Interviewer: The target is the 13 kDa GIY-YIG-like endonuclease from Ascovirus: MADKNGWKLYMIQMVNGNIYTGASKDVERRFKMHCSGRGAKCLRGAQGLRLIWTSDETFTKSEALSLEYRLKRACDHHAKLIVSYCRPKDVRAFLSMTRKERSEMLKMKAAE

The starting binder is a nanobody, numbered sequentially along its chain: EVQLVESGGGLVQAGGSLRLSCVASGITIRNNDMAWYRQPPGNERDWVATILFELLFYADSVKGRFTVSRDNAKNTLYLQMNSLEPEDTATYYCWDYVNDIWGQGTLVTVSS

A model of the two together, with the target as the first chain:
């Protein structure tokens, strides 16, 4: 049985530029927790947190956690910036792209 | 052979300015996705700034002080660093995303 109850992926940029990837059923509430210092340990003490992306897709909890792991391990900082700008509708497709394909998608988006 | 060569680092007093250069050979940087990173002594590399096609992104800690630009005729990426602080002390690297090529780095030391 798949749980389709609205898990989303998101990205937060810290002041030093590092990008935190997460998954949550309620991204706004989770982001508030991060901003107040009650969230993830790596974000505590950080100032000026910015929510730079939330997925348009929703996922089951299992899917969201799996995709979160893949985003953390397979996407460098540059790829995460591309996600925040291009806002791909299909996260799995993005994860399968090469660096060159991601760069071409970005250039096409920027030329719009 | 693709190479990136940084230069322009040195010792500067706090409040001062430096301009770093990254000369590319074997690739044309006009359309490339590129970035500046820095590695403070004894620490991991931190993101500083990214140029995606014509889009510019900066770490919050350097916004308003650092500016990225390109000179396509010289195939060179620049980092203009103003209002330098001791916390900006690091080896600065340029990076080409598609080819995953790093320069050798140039050391910037900011004294109080």
């Amino acid at each position: 049985m798949a749980d389709k109850n609205g898990w989303k992926l998101y990205m937060i940029q810290m002041v030093n530029g590092n990008i935190y990837t997460g998954a949550s059923k309620d991204v706004e509430r989770r982001f508030k927790m991060h901003c107040s210092g009650r969230g993830a340990k790596c974000l505590r003490g950080a100032q000026g947190l910015r929510l730079i992306w939330t997925s348009d897709e929703t996922f089951t909890k299992s899917e969201a956690l799996s995709l979160e792991y893949r985003l953390k391990r397979a996407c460098d900082h540059h790829a995460k910036l591309i996600v925040s700008y291009c806002r791909p509708k299909d996260v799995r497709a993005f994860l399968s792209m090469t660096r060159k394909e991601r760069s071409e998608m970005l250039k096409m988006k920027a030329a719009e | 052979e693709v190479q990136l060569v940084e230069s322009g680092g040195g010792l500067v007093q706090a409040g001062g300015s430096l301009r770093l250069s990254c000369v590319a050979s074997g690739i044309t940087i006009r359309n490339n996705d590129m970035a500046w990173y820095r590695q403070p002594p004894g620490n991991e590399r931190d993101w500083v700034a990214t140029i995606l096609f014509e889009l510019l992104f900066y770490a919050d800690s350097v916004k308003g002080r650092f500016t990225v630009s390109r000179d396509n005729a010289k195939n060179t990426l620049y980092l203009q660093m103003n209002s330098l602080e001791p916390e900006d002390t690091a080896t600065y690297y340029c990076w080409d995303y598609v080819n995953d090529i790093w320069g050798q780095g140039t050391l910037v030391t900011v004294s109080s």

Designer: All structures and binding changes here are computed predictions, not measurements.

Interviewer: Is this binder improved by changing its Ala59 to Val?

Designer: It appears so, by a large predicted margin. In the binder's CDR2, alanine only grazes the target's Val15 and Asn16, while valine rests against Asn16. The extra bulk probably fills space beside this target loop. Val59 is carried forward.

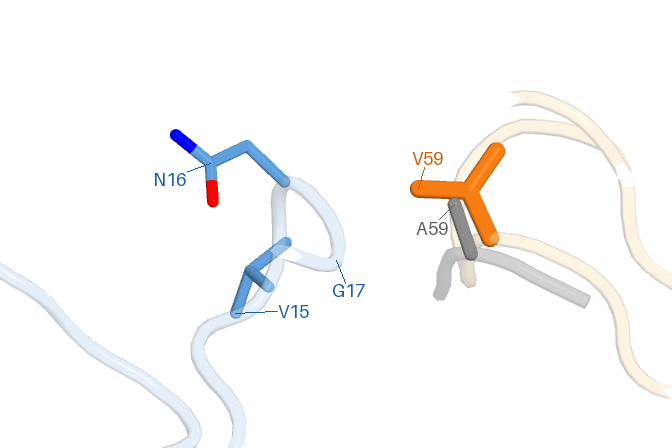
Ala59 to Val, with the old side chain gray, the new one orange, and target residues Val15, Asn16 and Gly17 blue. Dashes in these pictures mark polar contacts in a single prediction; only those that persist from model to model count as bonds in the text.

Interviewer: Is a design adding Val98 to Gln worth synthesizing for tighter binding?

Designer: No, it is predicted to bind worse. Valine, in CDR3, leans on the target's Lys100, whereas glutamine meets and hydrogen bonds to the target's Ser103. That bond may not repay the lost contact and the cost of taking an amide out of water. Valine stays.

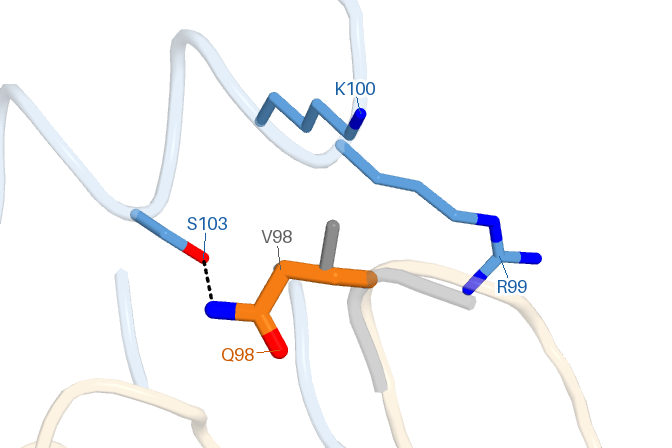
Val98 to Gln, with target residues Arg99, Lys100 and Ser103.

Interviewer: Would Tyr97 to Gln hurt the binder's grip?

Designer: Yes, predicted binding weakens greatly. This CDR3 tyrosine lies against the target's His78, Ile82 and Arg99, with a backbone hydrogen bond to Arg99. The glutamine design has no reliable pose, so its contacts are unknown, but losing the ring's broad surface is a plausible cause.

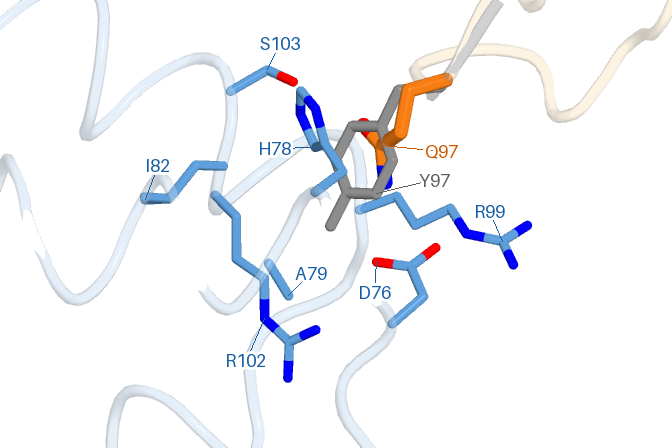
Tyr97 to Gln, with target residues including His78, Ile82 and Arg99.

Interviewer: I'm curious whether Val98 to Ile holds the target more firmly than the best design so far.

Designer: No, about as firmly in the prediction. Isoleucine keeps the contact with the target's Lys100 and also reaches its Arg99, to no evident benefit. Either branched, nonpolar side chain seems to suit this spot, and valine remains.

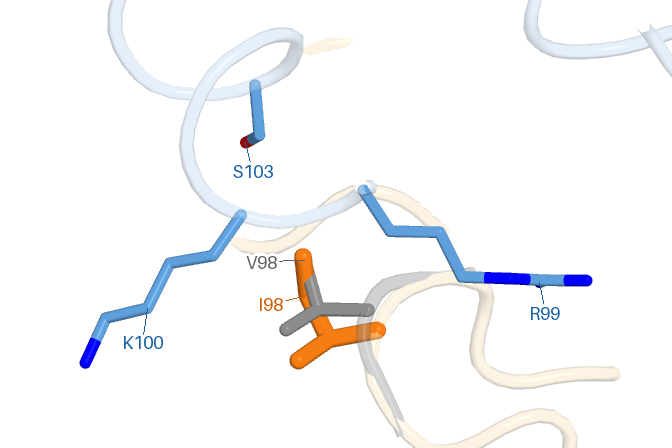
Val98 to Ile, with target residues Arg99, Lys100 and Ser103.

Interviewer: Is the binder improved by Tyr97 to Lys?

Designer: It appears not; predicted binding is far worse, and the binder cannot be placed with confidence. Lysine removes the ring that meets the target's His78, Ile82 and Arg99, as glutamine does. Its positive charge may also be unwelcome near that arginine.

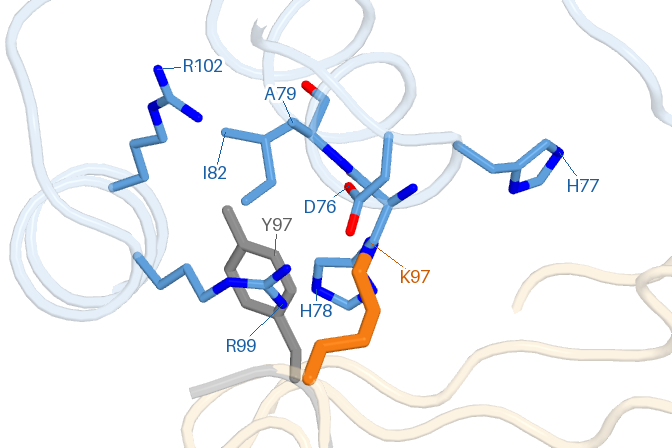
Tyr97 to Lys, laid onto the earlier design's pose, with target residues including His78, Ile82 and Arg99.

Interviewer: If I want tighter binding, is the Leu55 to Ile design worth making?

Designer: Likely so, as it is predicted to bind better. Both side chains at this CDR2 position sit against the target's Tyr85, so the contacts alone don't explain the gain. Branching nearer the backbone may fit that ring better. Ile55 joins Val59 in the best design so far.

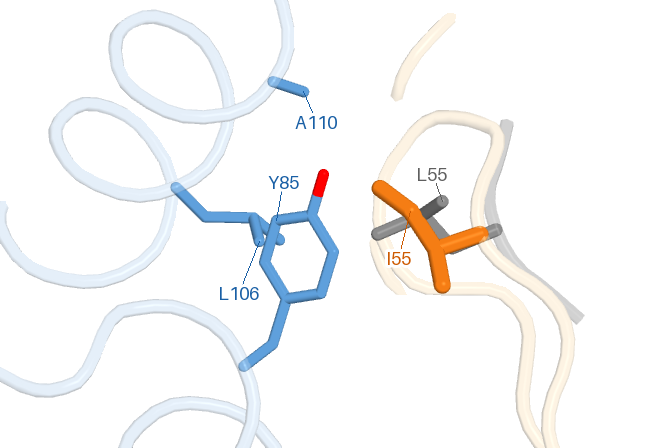
Leu55 to Ile, with target residues Tyr85, Leu106 and Ala110.

Interviewer: Would Phe57 to Met loosen the binder's hold?

Designer: No, binding is expected to hold steady. Methionine keeps this CDR2 position's contact with the target's Leu81, although the binder's Leu52 loses touch with the target's Ile82. An aromatic ring seems unnecessary for covering Leu81, but with no gain, Phe57 stays.

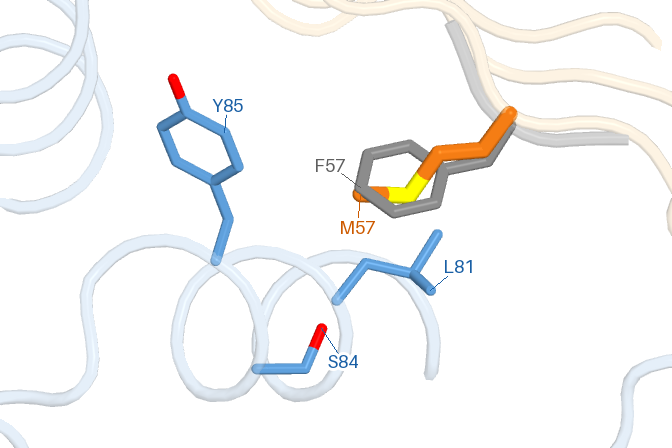
Phe57 to Met, with target residues Leu81, Ser84 and Tyr85.

Interviewer: Does Asp100 to Asn leave the target more firmly bound?

Designer: No, computed binding is about the same. The CDR3 aspartate forms a salt bridge with the target's Arg99, and neutral asparagine keeps the contact without the bridge. The charge pairing may add little because water competes for both partners. Asp100 is retained.

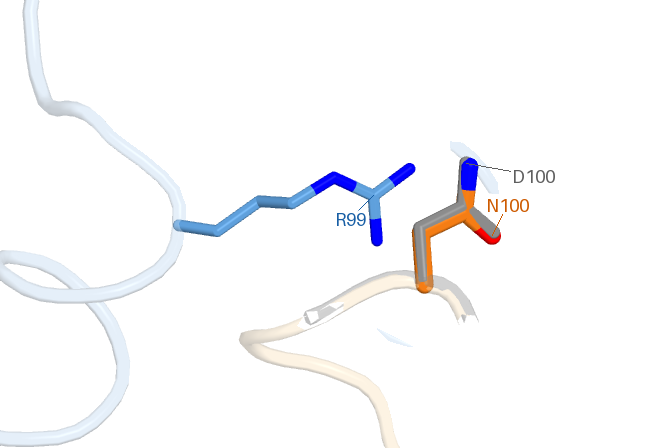
Asp100 to Asn, with target residue Arg99.

Interviewer: Does Asp33 to Arg improve the binder?

Designer: It appears not; predicted binding falls sharply. Aspartate, in CDR1, sits against the target's His78 and hydrogen bonds to both His78 and Ser103. The arginine design gives no trustworthy pose. A long, positive side chain probably crowds this spot, and it cannot accept hydrogen bonds as aspartate does.

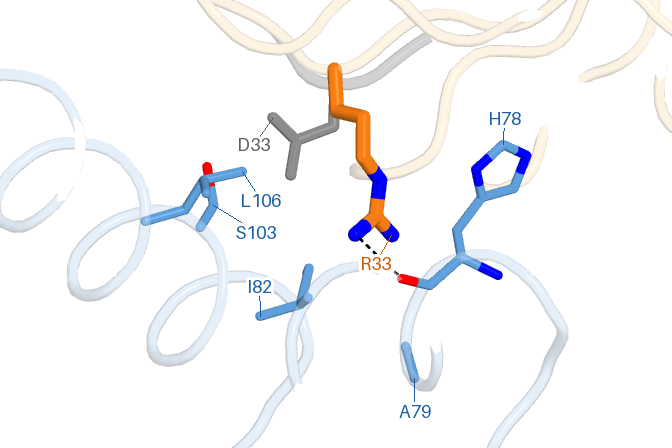
Asp33 to Arg, with target residues including His78, Ile82 and Ser103.

Interviewer: Is the Thr50 to Arg design worth synthesizing for a tighter grip?

Designer: No, it is predicted to bind far worse. The small CDR2 threonine tucks against Leu81 on a target helix. With arginine, the binder's placement is uncertain, so I can only infer that a bulky, charged group fits poorly against this nonpolar surface.

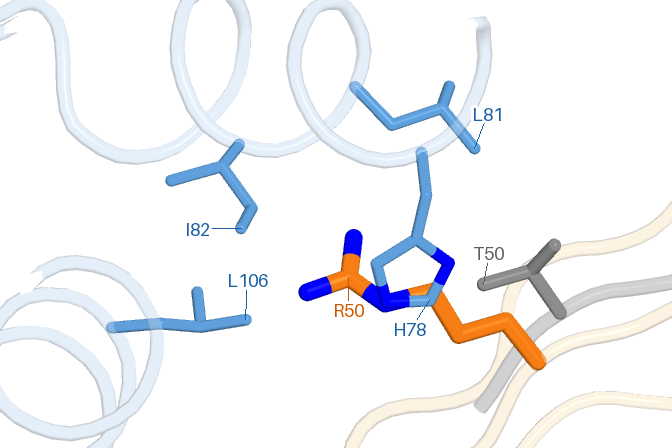
Thr50 to Arg, with target residues His78, Leu81, Ile82 and Leu106.

Interviewer: Would Tyr97 to Leu hurt binding?

Designer: Yes, it is predicted to weaken it. Leucine still touches the target's His78, but gives up Ile82 and Arg99, including the backbone hydrogen bond. The binder's Asp33 also loses its contact and hydrogen bond with His78, and its Val98 leaves the target's Lys100, though its Ile55 gains the target's Ala110. The setback is smaller than with glutamine or lysine, suggesting that nonpolar bulk does part of tyrosine's job.

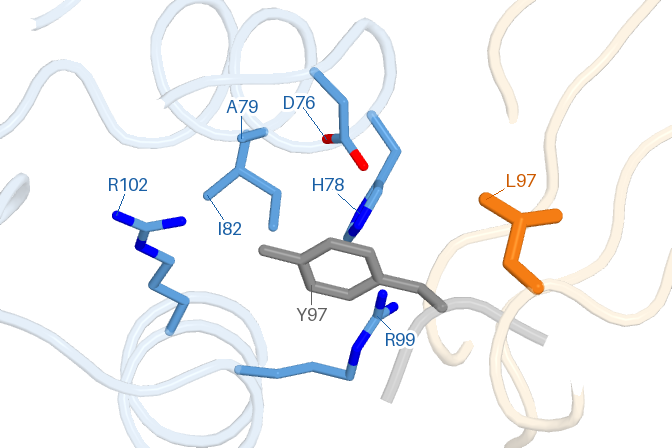
Tyr97 to Leu, with target residues including His78, Ile82 and Arg99.

Interviewer: I wonder whether Phe57 to Ile binds the target more firmly than the best design so far.

Designer: No, about as firmly, as modelled. Isoleucine keeps the target's Leu81 and adds its Tyr85, while the binder's Leu52 trades the target's Ile82 for Tyr85. This looks like an even exchange of nonpolar contacts, so Phe57 remains.

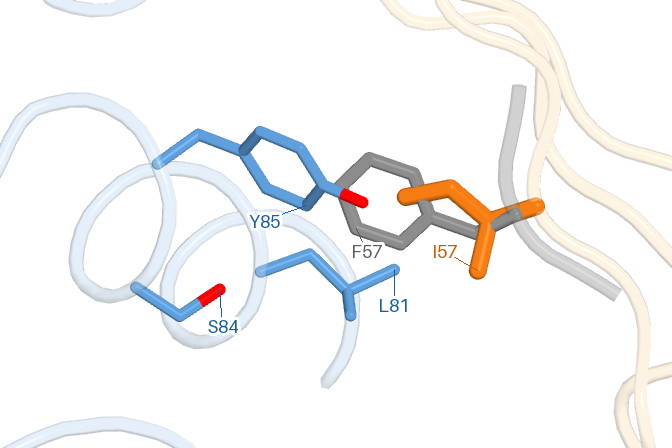
Phe57 to Ile, with target residues Leu81, Ser84 and Tyr85.

Interviewer: Is the binder improved by Asp33 to Leu?

Designer: It appears not; computed binding worsens. Leucine touches the target's His78 and Ile82 but cannot make aspartate's hydrogen bonds to His78 and Ser103. The binder's Tyr37 now meets His78, and both Tyr37 and Thr50 of the binder hydrogen bond to it. Meanwhile, Thr50 loses the target's Leu81, and the binder's Leu52 loses both His78 and Leu81. The rearrangement apparently fails to make up for a short, well-placed hydrogen bond acceptor.

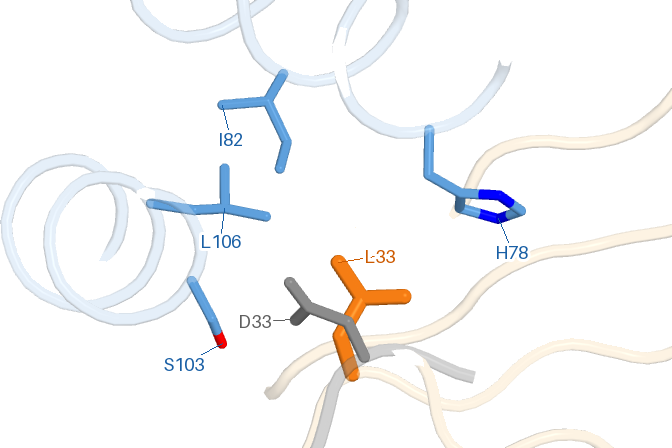
Asp33 to Leu, with target residues His78, Ile82, Ser103 and Leu106.

Interviewer: Is the Leu52 to Met design worth making if my goal is tighter binding?

Designer: Yes, likely, since predicted binding improves. This CDR2 methionine meets the same target residues as leucine: His78, Leu81, Ile82 and Leu106. The binder's Phe53 also loses the target's Lys107, so the contacts offer no clear explanation. A flexible, unbranched chain may settle more comfortably into this largely nonpolar patch. Met52 is carried forward.

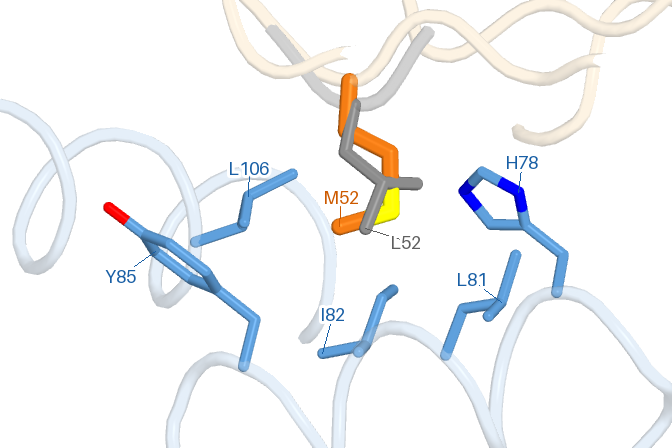
Leu52 to Met, with target residues His78, Leu81, Ile82, Tyr85 and Leu106.

Interviewer: Would Phe53 to Tyr weaken the binder's grip?

Designer: No, predicted binding holds steady. Phenylalanine, in CDR2, rests on the target's Ala110, and tyrosine does the same while also reaching its Lys107. Either ring seems adequate, and the replacement is not kept.

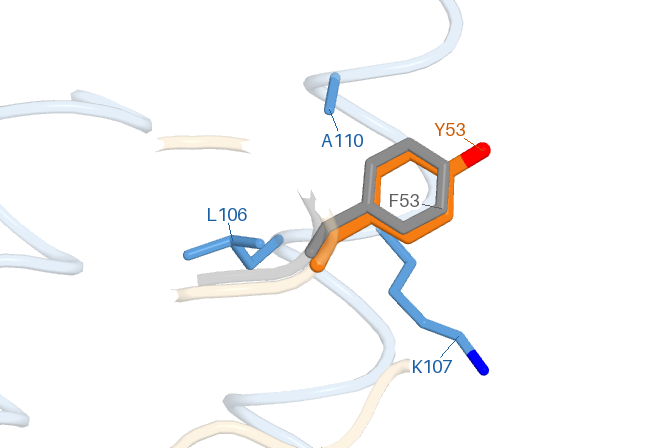
Phe53 to Tyr, with target residues Leu106, Lys107 and Ala110.

Interviewer: I'm curious whether Asn31 to Trp leaves the target more firmly held.

Designer: No, the predicted hold is about the same. Asparagine, in CDR1, only brushes the target's Lys107. Tryptophan lies against it, and the binder's Phe53 regains contact with it too. Covering this lysine seems to earn little, perhaps because its side chain is mobile. Asn31 stays.

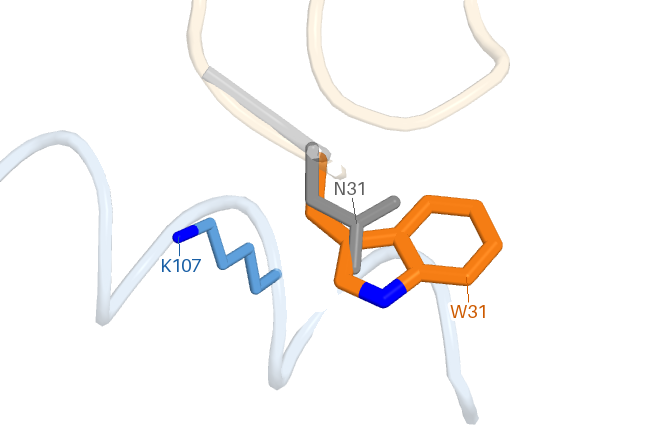
Asn31 to Trp, with target residue Lys107.

Interviewer: Is the binder improved by Phe53 to Pro?

Designer: It appears not; modelled binding worsens. Proline touches the target's Leu106 and Lys107 instead of its Ala110. Losing the reach of an aromatic ring may matter, as may proline's constraint on the loop's backbone.

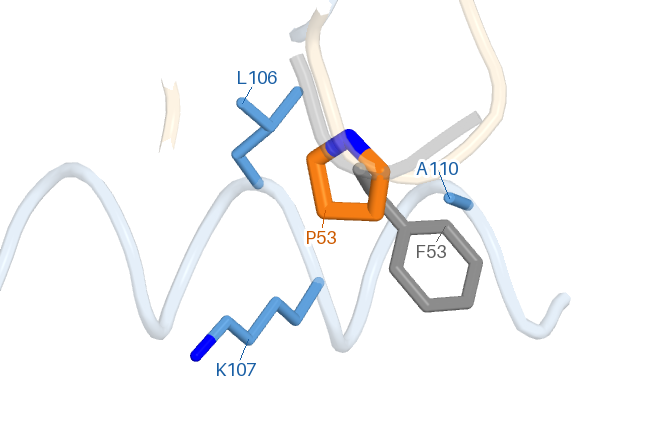
Phe53 to Pro, with target residues Leu106, Lys107 and Ala110.

Interviewer: Which design is best overall?

Designer: The one combining Ala59 to Val, Leu55 to Ile and Leu52 to Met. It has a confidently modelled interface and is predicted to bind far better than the start: EVQLVESGGGLVQAGGSLRLSCVASGITIRNNDMAWYRQPPGNERDWVATIMFEILFYVDSVKGRFTVSRDNAKNTLYLQMNSLEPEDTATYYCWDYVNDIWGQGTLVTVSS

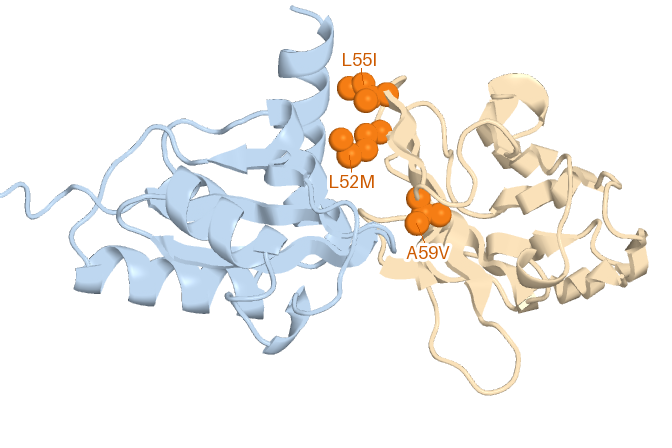
The final complex, with the target pale blue, the binder pale orange, and the binder's Met52, Ile55 and Val59 side chains as orange spheres.

Interviewer: What does this target want from a binder?

Designer: The predictions favor nonpolar cover for the target's helical surface around His78, Leu81, Ile82, Tyr85 and Leu106, supported by specific hydrogen bonds. On the binder, that means a broad ring at Tyr97, a short hydrogen bond acceptor at Asp33 and probably a small residue at Thr50. The binder's Trp47 and Trp95 also touch this surface, but their importance is untested.

The predicted gains come from modest nonpolar replacements in the binder: flexible methionine at 52, isoleucine at 55, and valine at 59 beside the target's Asn16. Binder position 57 accepts several nonpolar side chains, 53 suits phenylalanine or tyrosine, and 98 suits valine or isoleucine.

The predictions argue against arginine at binder positions 33 or 50, leucine at 33, proline at 53, glutamine at 98, and giving up the ring at 97. They show little reward for extra contact with the target's Lys107 or for the salt bridge to its Arg99, and seem to favor a close fit over simply adding contacts.